# Reading a Minibinder Interface, One Substitution at a Time

The target is protein-glutamate methylesterase from Pseudomonas, possibly a single domain of it, and the binder is a 63-residue minibinder.

Target sequence: MSSINNIVVITSPLPGLRALCQLASTFPSRLETCVVVMLRVATDSPVEALVTLMGRYTFLPVKVCTPGELLVAGCVYLTPPGYQVTIEPKGMIRLKRLDSARHEHASADELFTSAAKVFGPRTIGAVLSASGRDGVEGLRAIKGAGGICIVEDQRQAISSTTAIHELSACNPNYCVPVKEMGLLLAQLTTQH

Starting binder sequence: MVKILKVTRKKAEKVLRKYEKNLRLMERLNKNGKKIEIYENEKGDIFIAIYKGDKAELIIIEA

Co-folded model of the target and the binder:
């Protein structure tokens, strides 16, 4: 198995990019897990700009997922726009190109479920800045595998509607504002 | 708040001039035939400008 103890899988729509950067700024310079981030952006989005921007907020390496790559601790991985990313045995990255003509969209549920299958109780899933149902079934899969589910506390945010209701219904282990989430992730990934 | 504008290069530059006071260039990249510039203003708004030829995509992330 790879050297990572836990896997953290995170999803956010583009409006949550600032929250993701805030979260990244709280990561310690040495992290015993890897973080895989699915930022929901248009297929033609320049992922290198997103890597560069996020890299200004953390000392950890930030890179784009590549096919067949083994996840390593201490790295932040961004999923490439236009692809579905799944986690396979041994912490291997798999990419599947999405067909826009068939209206295919990247699924946080698929990413989260695949991580839960491989890492079981060592899976941590987080949904930031939610605006819909994406991630709900994935969080259920993580929780069912003994993992930990985190949802950003958005009650002071603009949207207090469907997204909050749907995510509350999956009964997450933690519901915290972004400013508290980095410390929480550090505690959860270094705990015995 | 996030705004995405797919416009001409000239229009993108005009929009950036609207925020011009205290707009600081954070990073400049050239990748895959695209010129990418990242800016921040005093309020903490982030601007990502992606240029290819006469076309631009401007992503504005307001604090």
């Amino acid at each position: 198995m790879s050297s990572i103890n836990n896997i953290v899988v995170i999803t956010s729509p583009l409006p949550g990019l600032r929250a993701l950067c805030q979260l990244a700024s709280t990561f310690p310079s040495r992290l015993e897990t890897c973080v895989v981030v699915m930022l929901r952006v248009a297929t033609d989005s320049p992922v290198e700009a997103l890597v560069t921007l996020m890299g200004r907020y953390t000392f950890l390496p930030v890179k784009v997922c590549t096919p067949g790559e083994l996840l390593v601790a201490g790295c932040v991985y961004l999923t490439p726009p236009g692809y579905q990313v799944t986690i396979e045995p041994k912490g291997m990255i798999r990419l599947k190109r999405l067909d826009s003509a068939r209206h295919e969209h990247a699924s946080a549920d698929e990413l989260f479920t695949s991580a839960a299958k491989v890492f079981g109780p060592r899976t941590i899933g987080a949904v930031l800045s939610a605006s819909g149902r994406d991630g709900v079934e994935g969080l259920r899969a993580i929780k069912g595998a003994g993992g930990i589910c985190i949802v950003e506390d958005q009650r002071q945010a603009i949207s207090s509607t469907t997204a909050i209701h749907e995510l509350s219904a999956c009964n997450p282990n933690y519901c915290v504002p972004v400013k508290e989430m980095g410390l929480l992730l550090a505690q959860l990934t270094t705990q015995h | 708040m996030v705004k995405i504008l797919k416009v001409t290069r000239k229009k993108a530059e005009k929009v950036l001039r609207k925020y011009e006071k205290n707009l600081r260039l954070m990073e400049r990249l050239n990748k895959n035939g695209k010129k990418i510039e990242i800016y921040e203003n005093e309020k903490g708004d982030i601007f990502i400008a992606i240029y290819k030829g006469d076309k631009a995509e401007l992503i504005i992330i307001e604090a």

Both the structures and the binding outcomes below are computed by a model, not measured in a laboratory.

## 1. Variant E42P

The first substitution is E42P, in a binder loop. Glu42 has no steady contact with the target. Proline removes a negative charge and stiffens the backbone.

Predicted affinity is essentially unchanged, and the starting design remains the running best. Pro42 has no steady target contact either. The likely reason is simple: a side chain that faces no partner has little to offer or to lose.

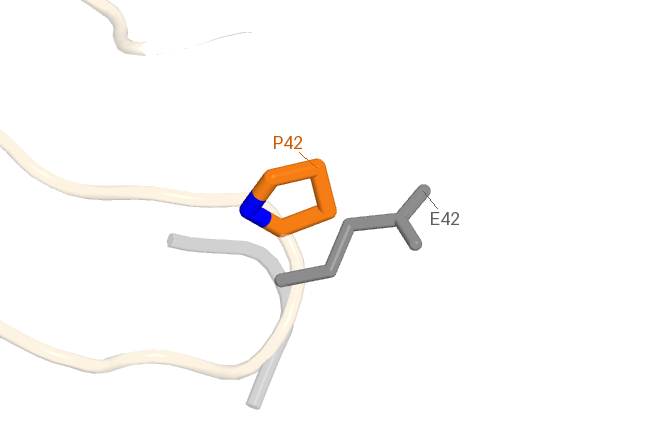
Close-up of E42P, with the old side chain gray and the new one orange; target residues are blue in these views, but none is close enough to be drawn here. Here and below, any dashes link polar atoms that lie close in one sampled model; the description keeps to bonds found in a majority of the models.

## 2. Variant N22G

Asn22 sits on the binder's helix and makes no steady contact with the target. The substitution N22G removes its polar side chain altogether, and glycine is also the most flexible residue, which can matter within a helix.

The variant scores level with the running best, so Asn22 stays. Gly22 has no steady target contact, and this position probably lies too far from the interface for its side chain to count.

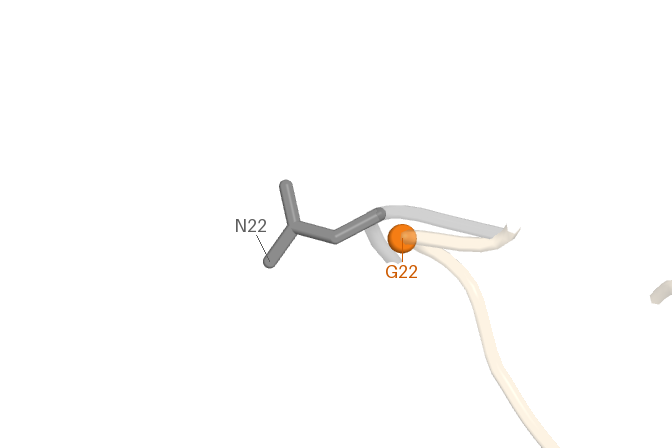
Close-up of N22G; no target residue is close enough to be drawn.

## 3. Variant E62F

Near the end of the binder, in a loop, Glu62 lightly touches target Arg18. The substitution E62F exchanges an acidic side chain for a large aromatic one, giving up a charge opposite to arginine's.

This variant is expected to bind about as well as the running best, which keeps Glu62. Phe62 finds no steady contact on the target. The original touch on Arg18 is slight, so losing it plausibly costs little.

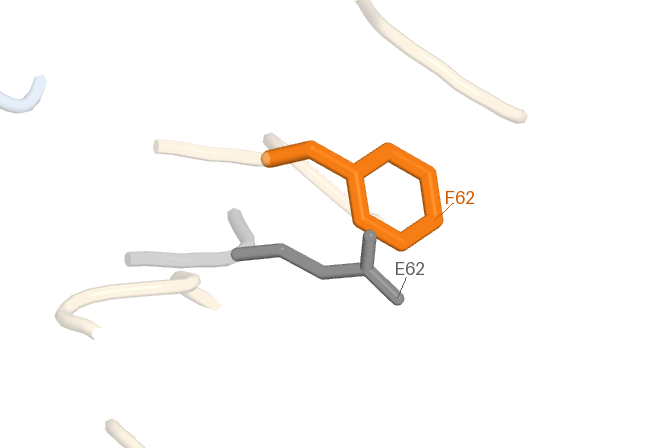
Close-up of E62F; no target residue is close enough to be drawn.

## 4. Variant K31F

Lys31, on the binder's second strand, packs against target Glu48, an oppositely charged partner. The substitution K31F puts a bulky, uncharged aromatic ring in its place.

K31F is expected to be a weaker binder, and the running best is still the starting design. The model does not settle on a reliable placement for this variant, so there are no trustworthy new contacts to read, and the cause stays open.

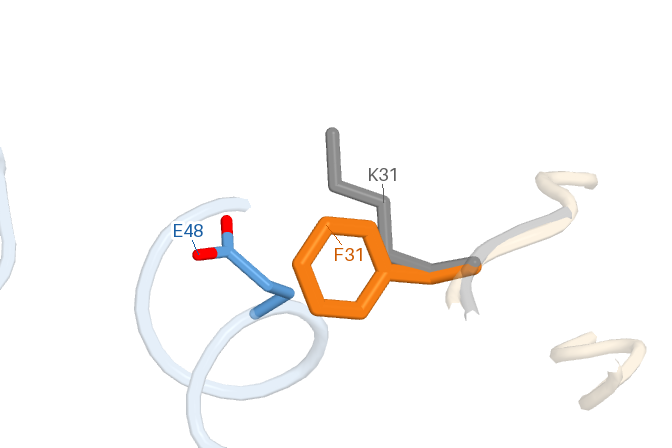
Close-up of K31F, with the variant laid onto the earlier design's pose and target Glu48 drawn.

## 5. Variant A63E

Ala63 is the binder's last residue, and it only grazes target Arg18. The substitution A63E brings a longer, negatively charged side chain to a spot beside a positive one.

Predicted affinity neither rises nor falls appreciably, and Ala63 is retained. Glu63 does pack against Arg18 and form a salt bridge with it. The charges match, yet the gain may be small because a chain end is usually mobile.

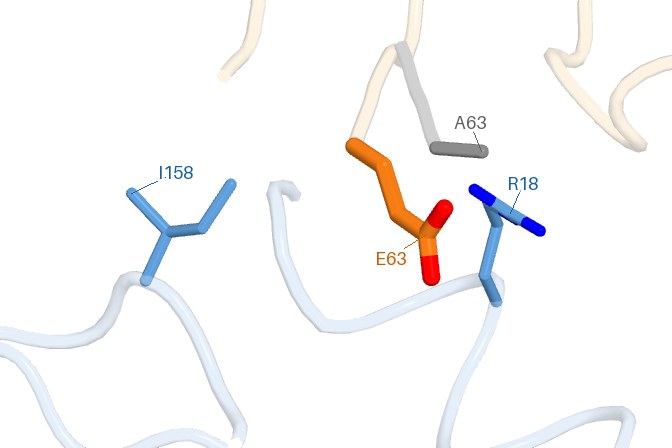
Close-up of A63E, with the old binder laid onto the new pose and target Arg18 and Ile158 drawn.

## 6. Variant L29K

Leu29 lies on the binder's second strand, where it makes light contact with target Glu48, Ala49 and Thr52. The substitution L29K replaces a greasy side chain with a long, positively charged one.

The variant scores above the running best and takes its place, so Lys29 is carried forward. Lys29 itself touches only Thr52, and lightly. Elsewhere, binder Ile36 now packs on Glu48, Ile48 on Leu53 and Ile50 on Ala49. The direct contacts of residue 29 do not explain the improvement; the shifts around it may contribute.

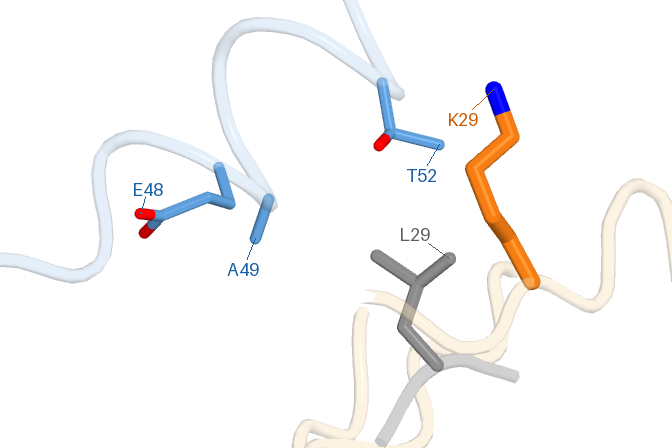
Close-up of L29K, with target Glu48, Ala49 and Thr52 drawn.

## 7. Variant K31M

Position 31 returns, now alongside Lys29. In this running best, Lys31 has only a light touch on target Glu48. The substitution K31M swaps its charge for a flexible, nonpolar side chain of similar length.

Predicted affinity holds steady, so Lys31 stays for now. Met31 packs on Glu48, while binder Lys34 gains a salt bridge with the same glutamate, Lys29 packs on Thr52 and Ile4 reaches Pro46. Lys34 may be supplying the positive charge that position 31 gives up, which would fit an even result.

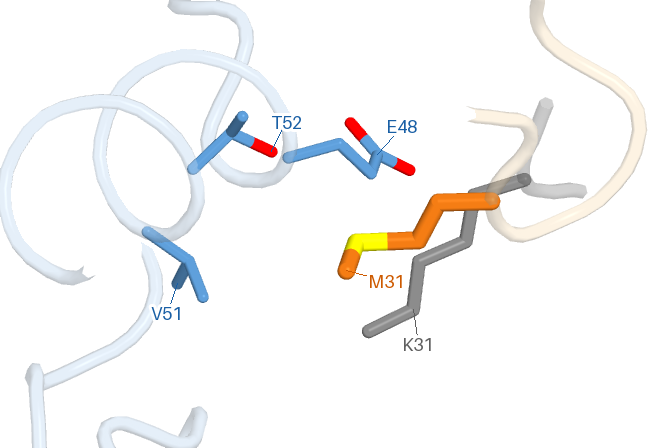
Close-up of K31M, with target Glu48, Val51 and Thr52 drawn.

## 8. Variant E57W

Glu57 is on the binder's fifth strand. It packs on target Pro46, and in the starting design its negative charge also lies close to that of target Asp44. The substitution E57W brings in the largest aromatic side chain and removes the charge.

The variant scores far above the running best and replaces it; Trp57 joins Lys29 in the design. Trp57 packs on both Asp44 and Pro46, and binder Lys34 gains a salt bridge with Glu48. A broad aromatic surface probably suits the proline better than a carboxylate does, and the loss of like charge near Asp44 may help too. This one substitution cannot separate the two effects.

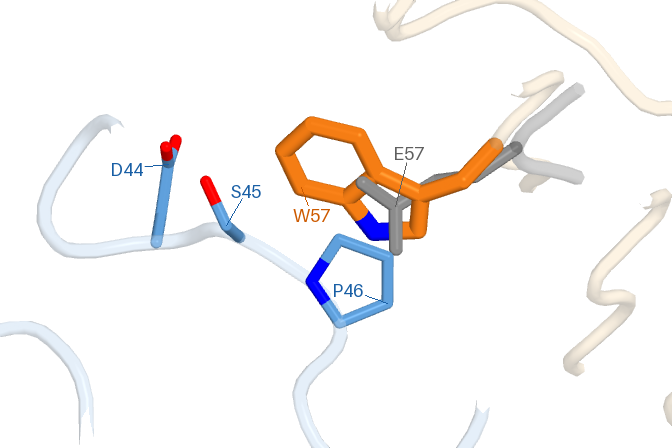
Close-up of E57W, with target Asp44, Ser45 and Pro46 drawn.

## 9. Variant I38Y

Ile38, on the binder's third strand, packs on target Thr52. The substitution I38Y introduces a larger aromatic ring that carries a polar hydroxyl group.

I38Y is expected to be a weaker binder than the running best, which keeps Ile38. Tyr38 packs on Leu53 and Arg56 instead of Thr52. Binder Lys29 gains packing on Thr52 and Ile61 on Leu53, but Met26 loses its backbone hydrogen bond to Arg56, and Glu27 no longer packs there. The bulkier ring may displace neighbors whose contacts are worth more than its own.

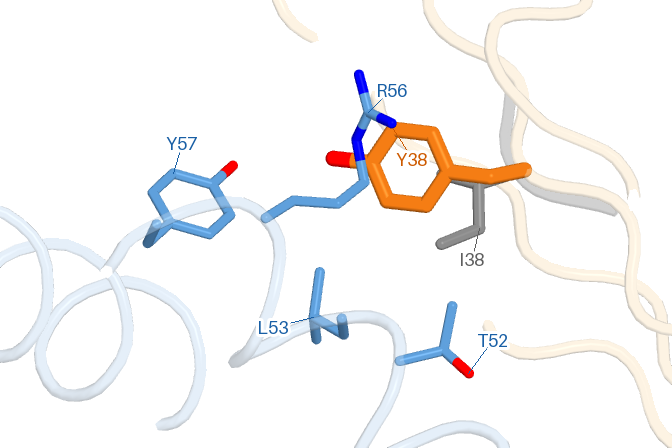
Close-up of I38Y, with target Thr52, Leu53, Arg56 and Tyr57 drawn.

## 10. Variant K31M

The substitution K31M is tried again, this time with Trp57 present. In the current running best, Lys31 has no steady contact with the target.

This time the variant scores above the running best, and Met31 is carried forward with Lys29 and Trp57. Met31 packs on target Glu48, binder Asn32 forms a hydrogen bond to that residue, and Lys34 packs on it as well. A nonpolar chain can lie against the glutamate while its polar neighbors satisfy the charge. The background differs from the earlier K31M test only by Trp57, so the benefit seems to depend on context.

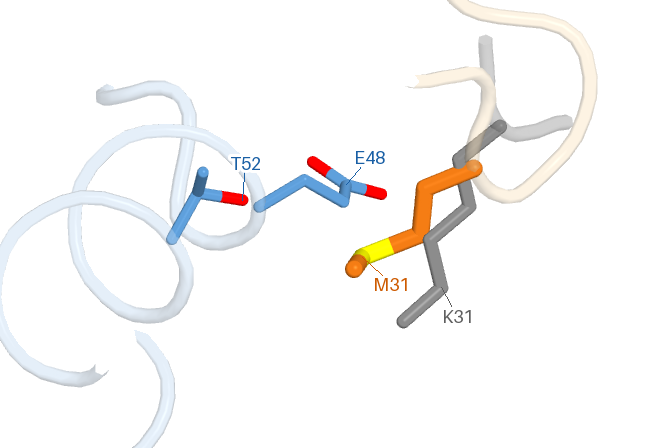
Close-up of K31M in the Trp57 background, with target Glu48 and Thr52 drawn.

## 11. Variant M1S

Met1 opens the binder chain in a loop and has no steady target contact. The substitution M1S trades a long nonpolar side chain for a small polar one.

No real change in affinity is predicted, and Met1 remains. Ser1 has no steady contact either, so the likely lesson is the one from other positions away from the target: the side chain there has little influence.

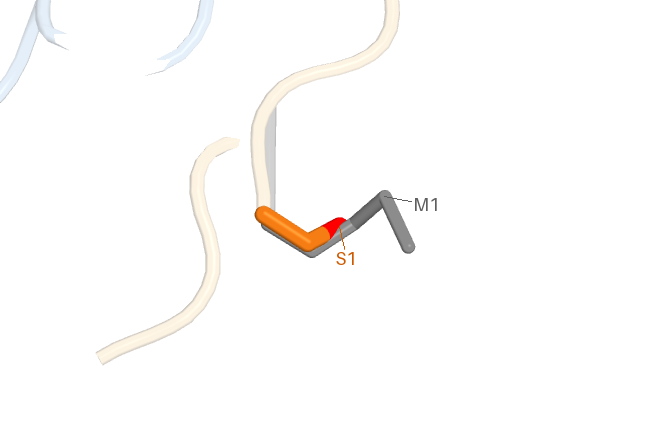
Close-up of M1S; no target residue is close enough to be drawn.

## 12. Variant E62D

In the present running best, Glu62 makes a hydrogen bond to target Arg18 through its backbone. The substitution E62D keeps the negative charge and shortens the side chain.

The variant scores on a par with the running best, and Glu62 is kept. Asp62 preserves the backbone hydrogen bond to Arg18, and binder Ile50 picks up packing on Glu48. Since the backbone makes the bond, a modest change of side chain would be expected to matter little.

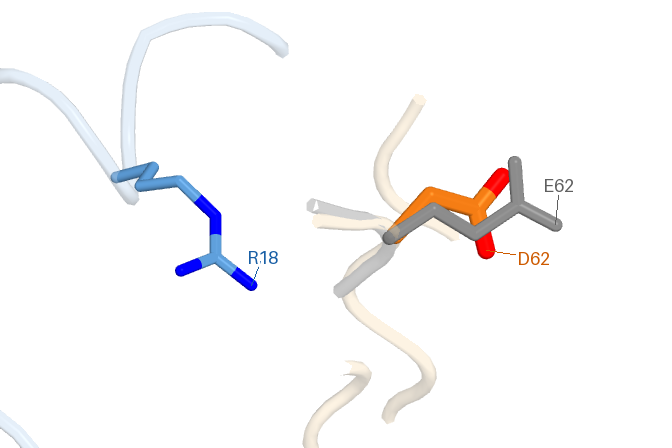
Close-up of E62D, with target Arg18 drawn.

## 13. Variant G44D

Gly44, on the binder's fourth strand, also uses its backbone to hydrogen bond with target Arg18. The substitution G44D adds an acidic side chain where there was none.

Predicted affinity barely moves, and Gly44 stays in the running best. Asp44 of the binder keeps the backbone hydrogen bond, but Glu62 loses its own bond to Arg18. The added negative charge makes no recorded contact with the arginine, which may be why it brings no advantage.

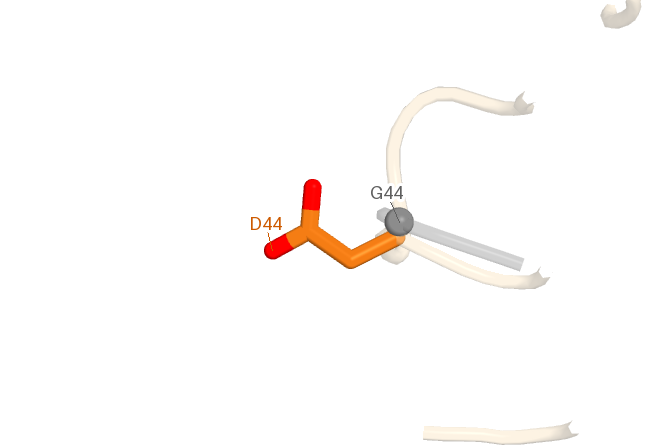
Close-up of G44D; no target residue is close enough to be drawn.

## 14. Variant A63E

The substitution A63E is tested again, now with Lys29, Met31 and Trp57 in place. Ala63 still only brushes target Arg18.

The variant is expected to bind about as well as the running best, so Ala63 stays. Here Glu63 makes only a light contact with Arg18, without the salt bridge seen earlier, and the backbone hydrogen bond from Glu62 disappears. The opposite charge seems unable to hold a dependable contact from this position.

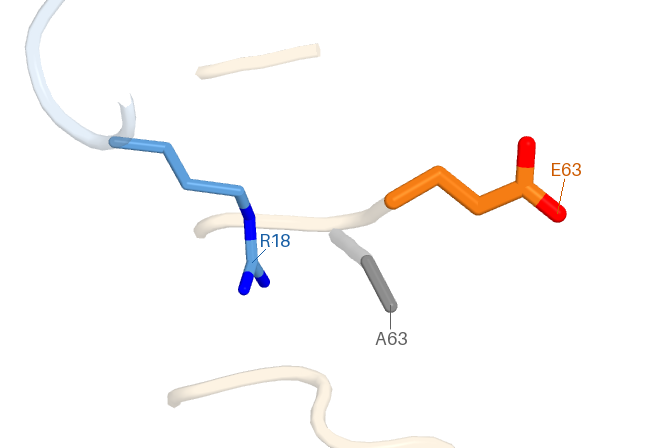
Close-up of A63E in the newer background, with target Arg18 drawn.

## 15. Variant W57M

Trp57 packs on target Pro46, and its side chain forms a hydrogen bond to the backbone of target Asp44. The substitution W57M keeps a nonpolar residue but gives up the aromatic ring and the ability to form that bond.

W57M scores far below the running best, and Trp57 is retained. Met57 still packs on Pro46, but the bond to Asp44 is gone. Binder Val2 loses Leu17, Lys34 loses its packing on Glu48 and Ile38 loses Arg56, while Met26 gains packing on Arg56 and Ile59 on Pro46. Being uncharged and nonpolar is evidently not enough here; tryptophan's size and its hydrogen bond probably both count.

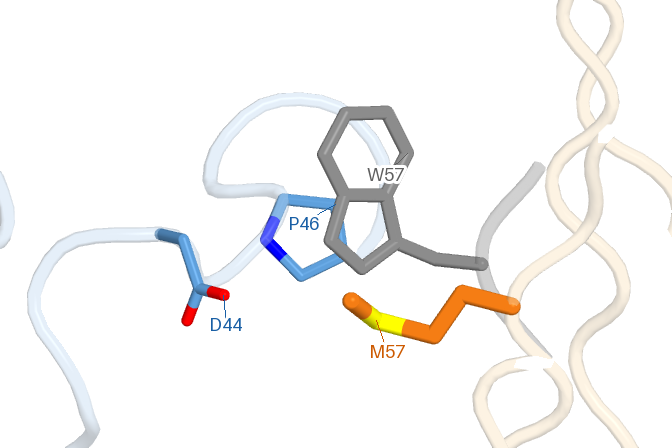
Close-up of W57M, with target Asp44 and Pro46 drawn.

## 16. Variant A63N

The substitution A63N places a polar, uncharged side chain at the end of the binder, where Ala63 lightly touches target Arg18.

Predicted affinity stays level once more, and Ala63 is kept. Asn63 packs on Arg18, but the backbone hydrogen bond from Glu62 is lost. One contact may simply offset the other.

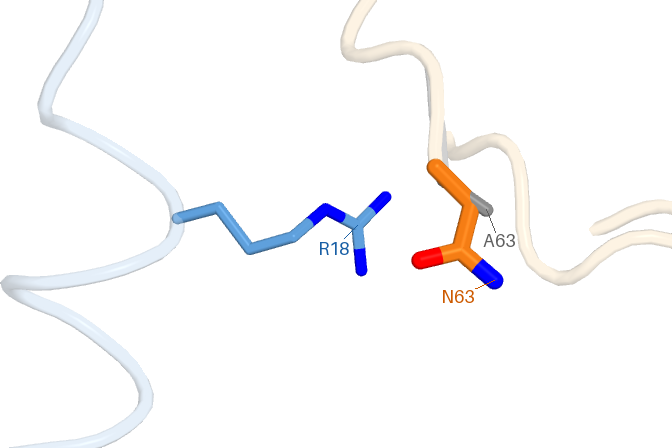
Close-up of A63N, with target Arg18 drawn.

## The final design

The overall best is the starting design with L29K, E57W and K31M. It is expected to be a far stronger binder than the start, although only computation supports that.

Final binder sequence: MVKILKVTRKKAEKVLRKYEKNLRLMERKNMNGKKIEIYENEKGDIFIAIYKGDKAWLIIIEA

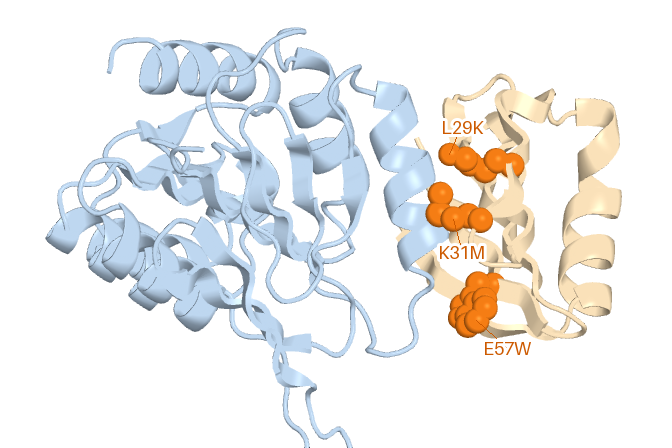
The whole final complex, with the target pale blue, the binder pale orange and the side chains that differ from the start shown as orange spheres.

## What this target wants from a binder

The predictions favor a large aromatic side chain at binder position 57, against target Pro46 and Asp44. Tryptophan scores far above both glutamate and methionine there, each compared in its own background. An acidic residue is best avoided beside Asp44, though the methionine result shows that removing charge is not the whole answer.

Around target Glu48, the predictions favor a flexible nonpolar residue at position 31, with polar or positive neighbors: Asn32 hydrogen bonds to the glutamate and Lys34 forms a salt bridge with it. Methionine at 31 helps only once Trp57 is present, and phenylalanine is predicted to do harm, though it was tried only in the starting background. Lysine is favored over leucine at 29, for reasons the contacts leave unclear.

Position 38 favors the compact, nonpolar isoleucine, which packs on Thr52 and Arg56, over the bulkier tyrosine. In the final model, Val2 and Ile4 cover Leu14, Ile46 and Ile48 pack on Leu53, and Lys6 pairs with Asp44. These residues were never varied, so keeping them is sensible but untested advice.

Near Arg18, the backbones of Gly44, Ile61 and Glu62 supply hydrogen bonds. Changing side chains at 44, 62 or 63 makes little predicted difference, even when a salt bridge forms. Positions 1, 22 and 42, which lack steady contacts, likewise offer little to gain from the substitutions tried.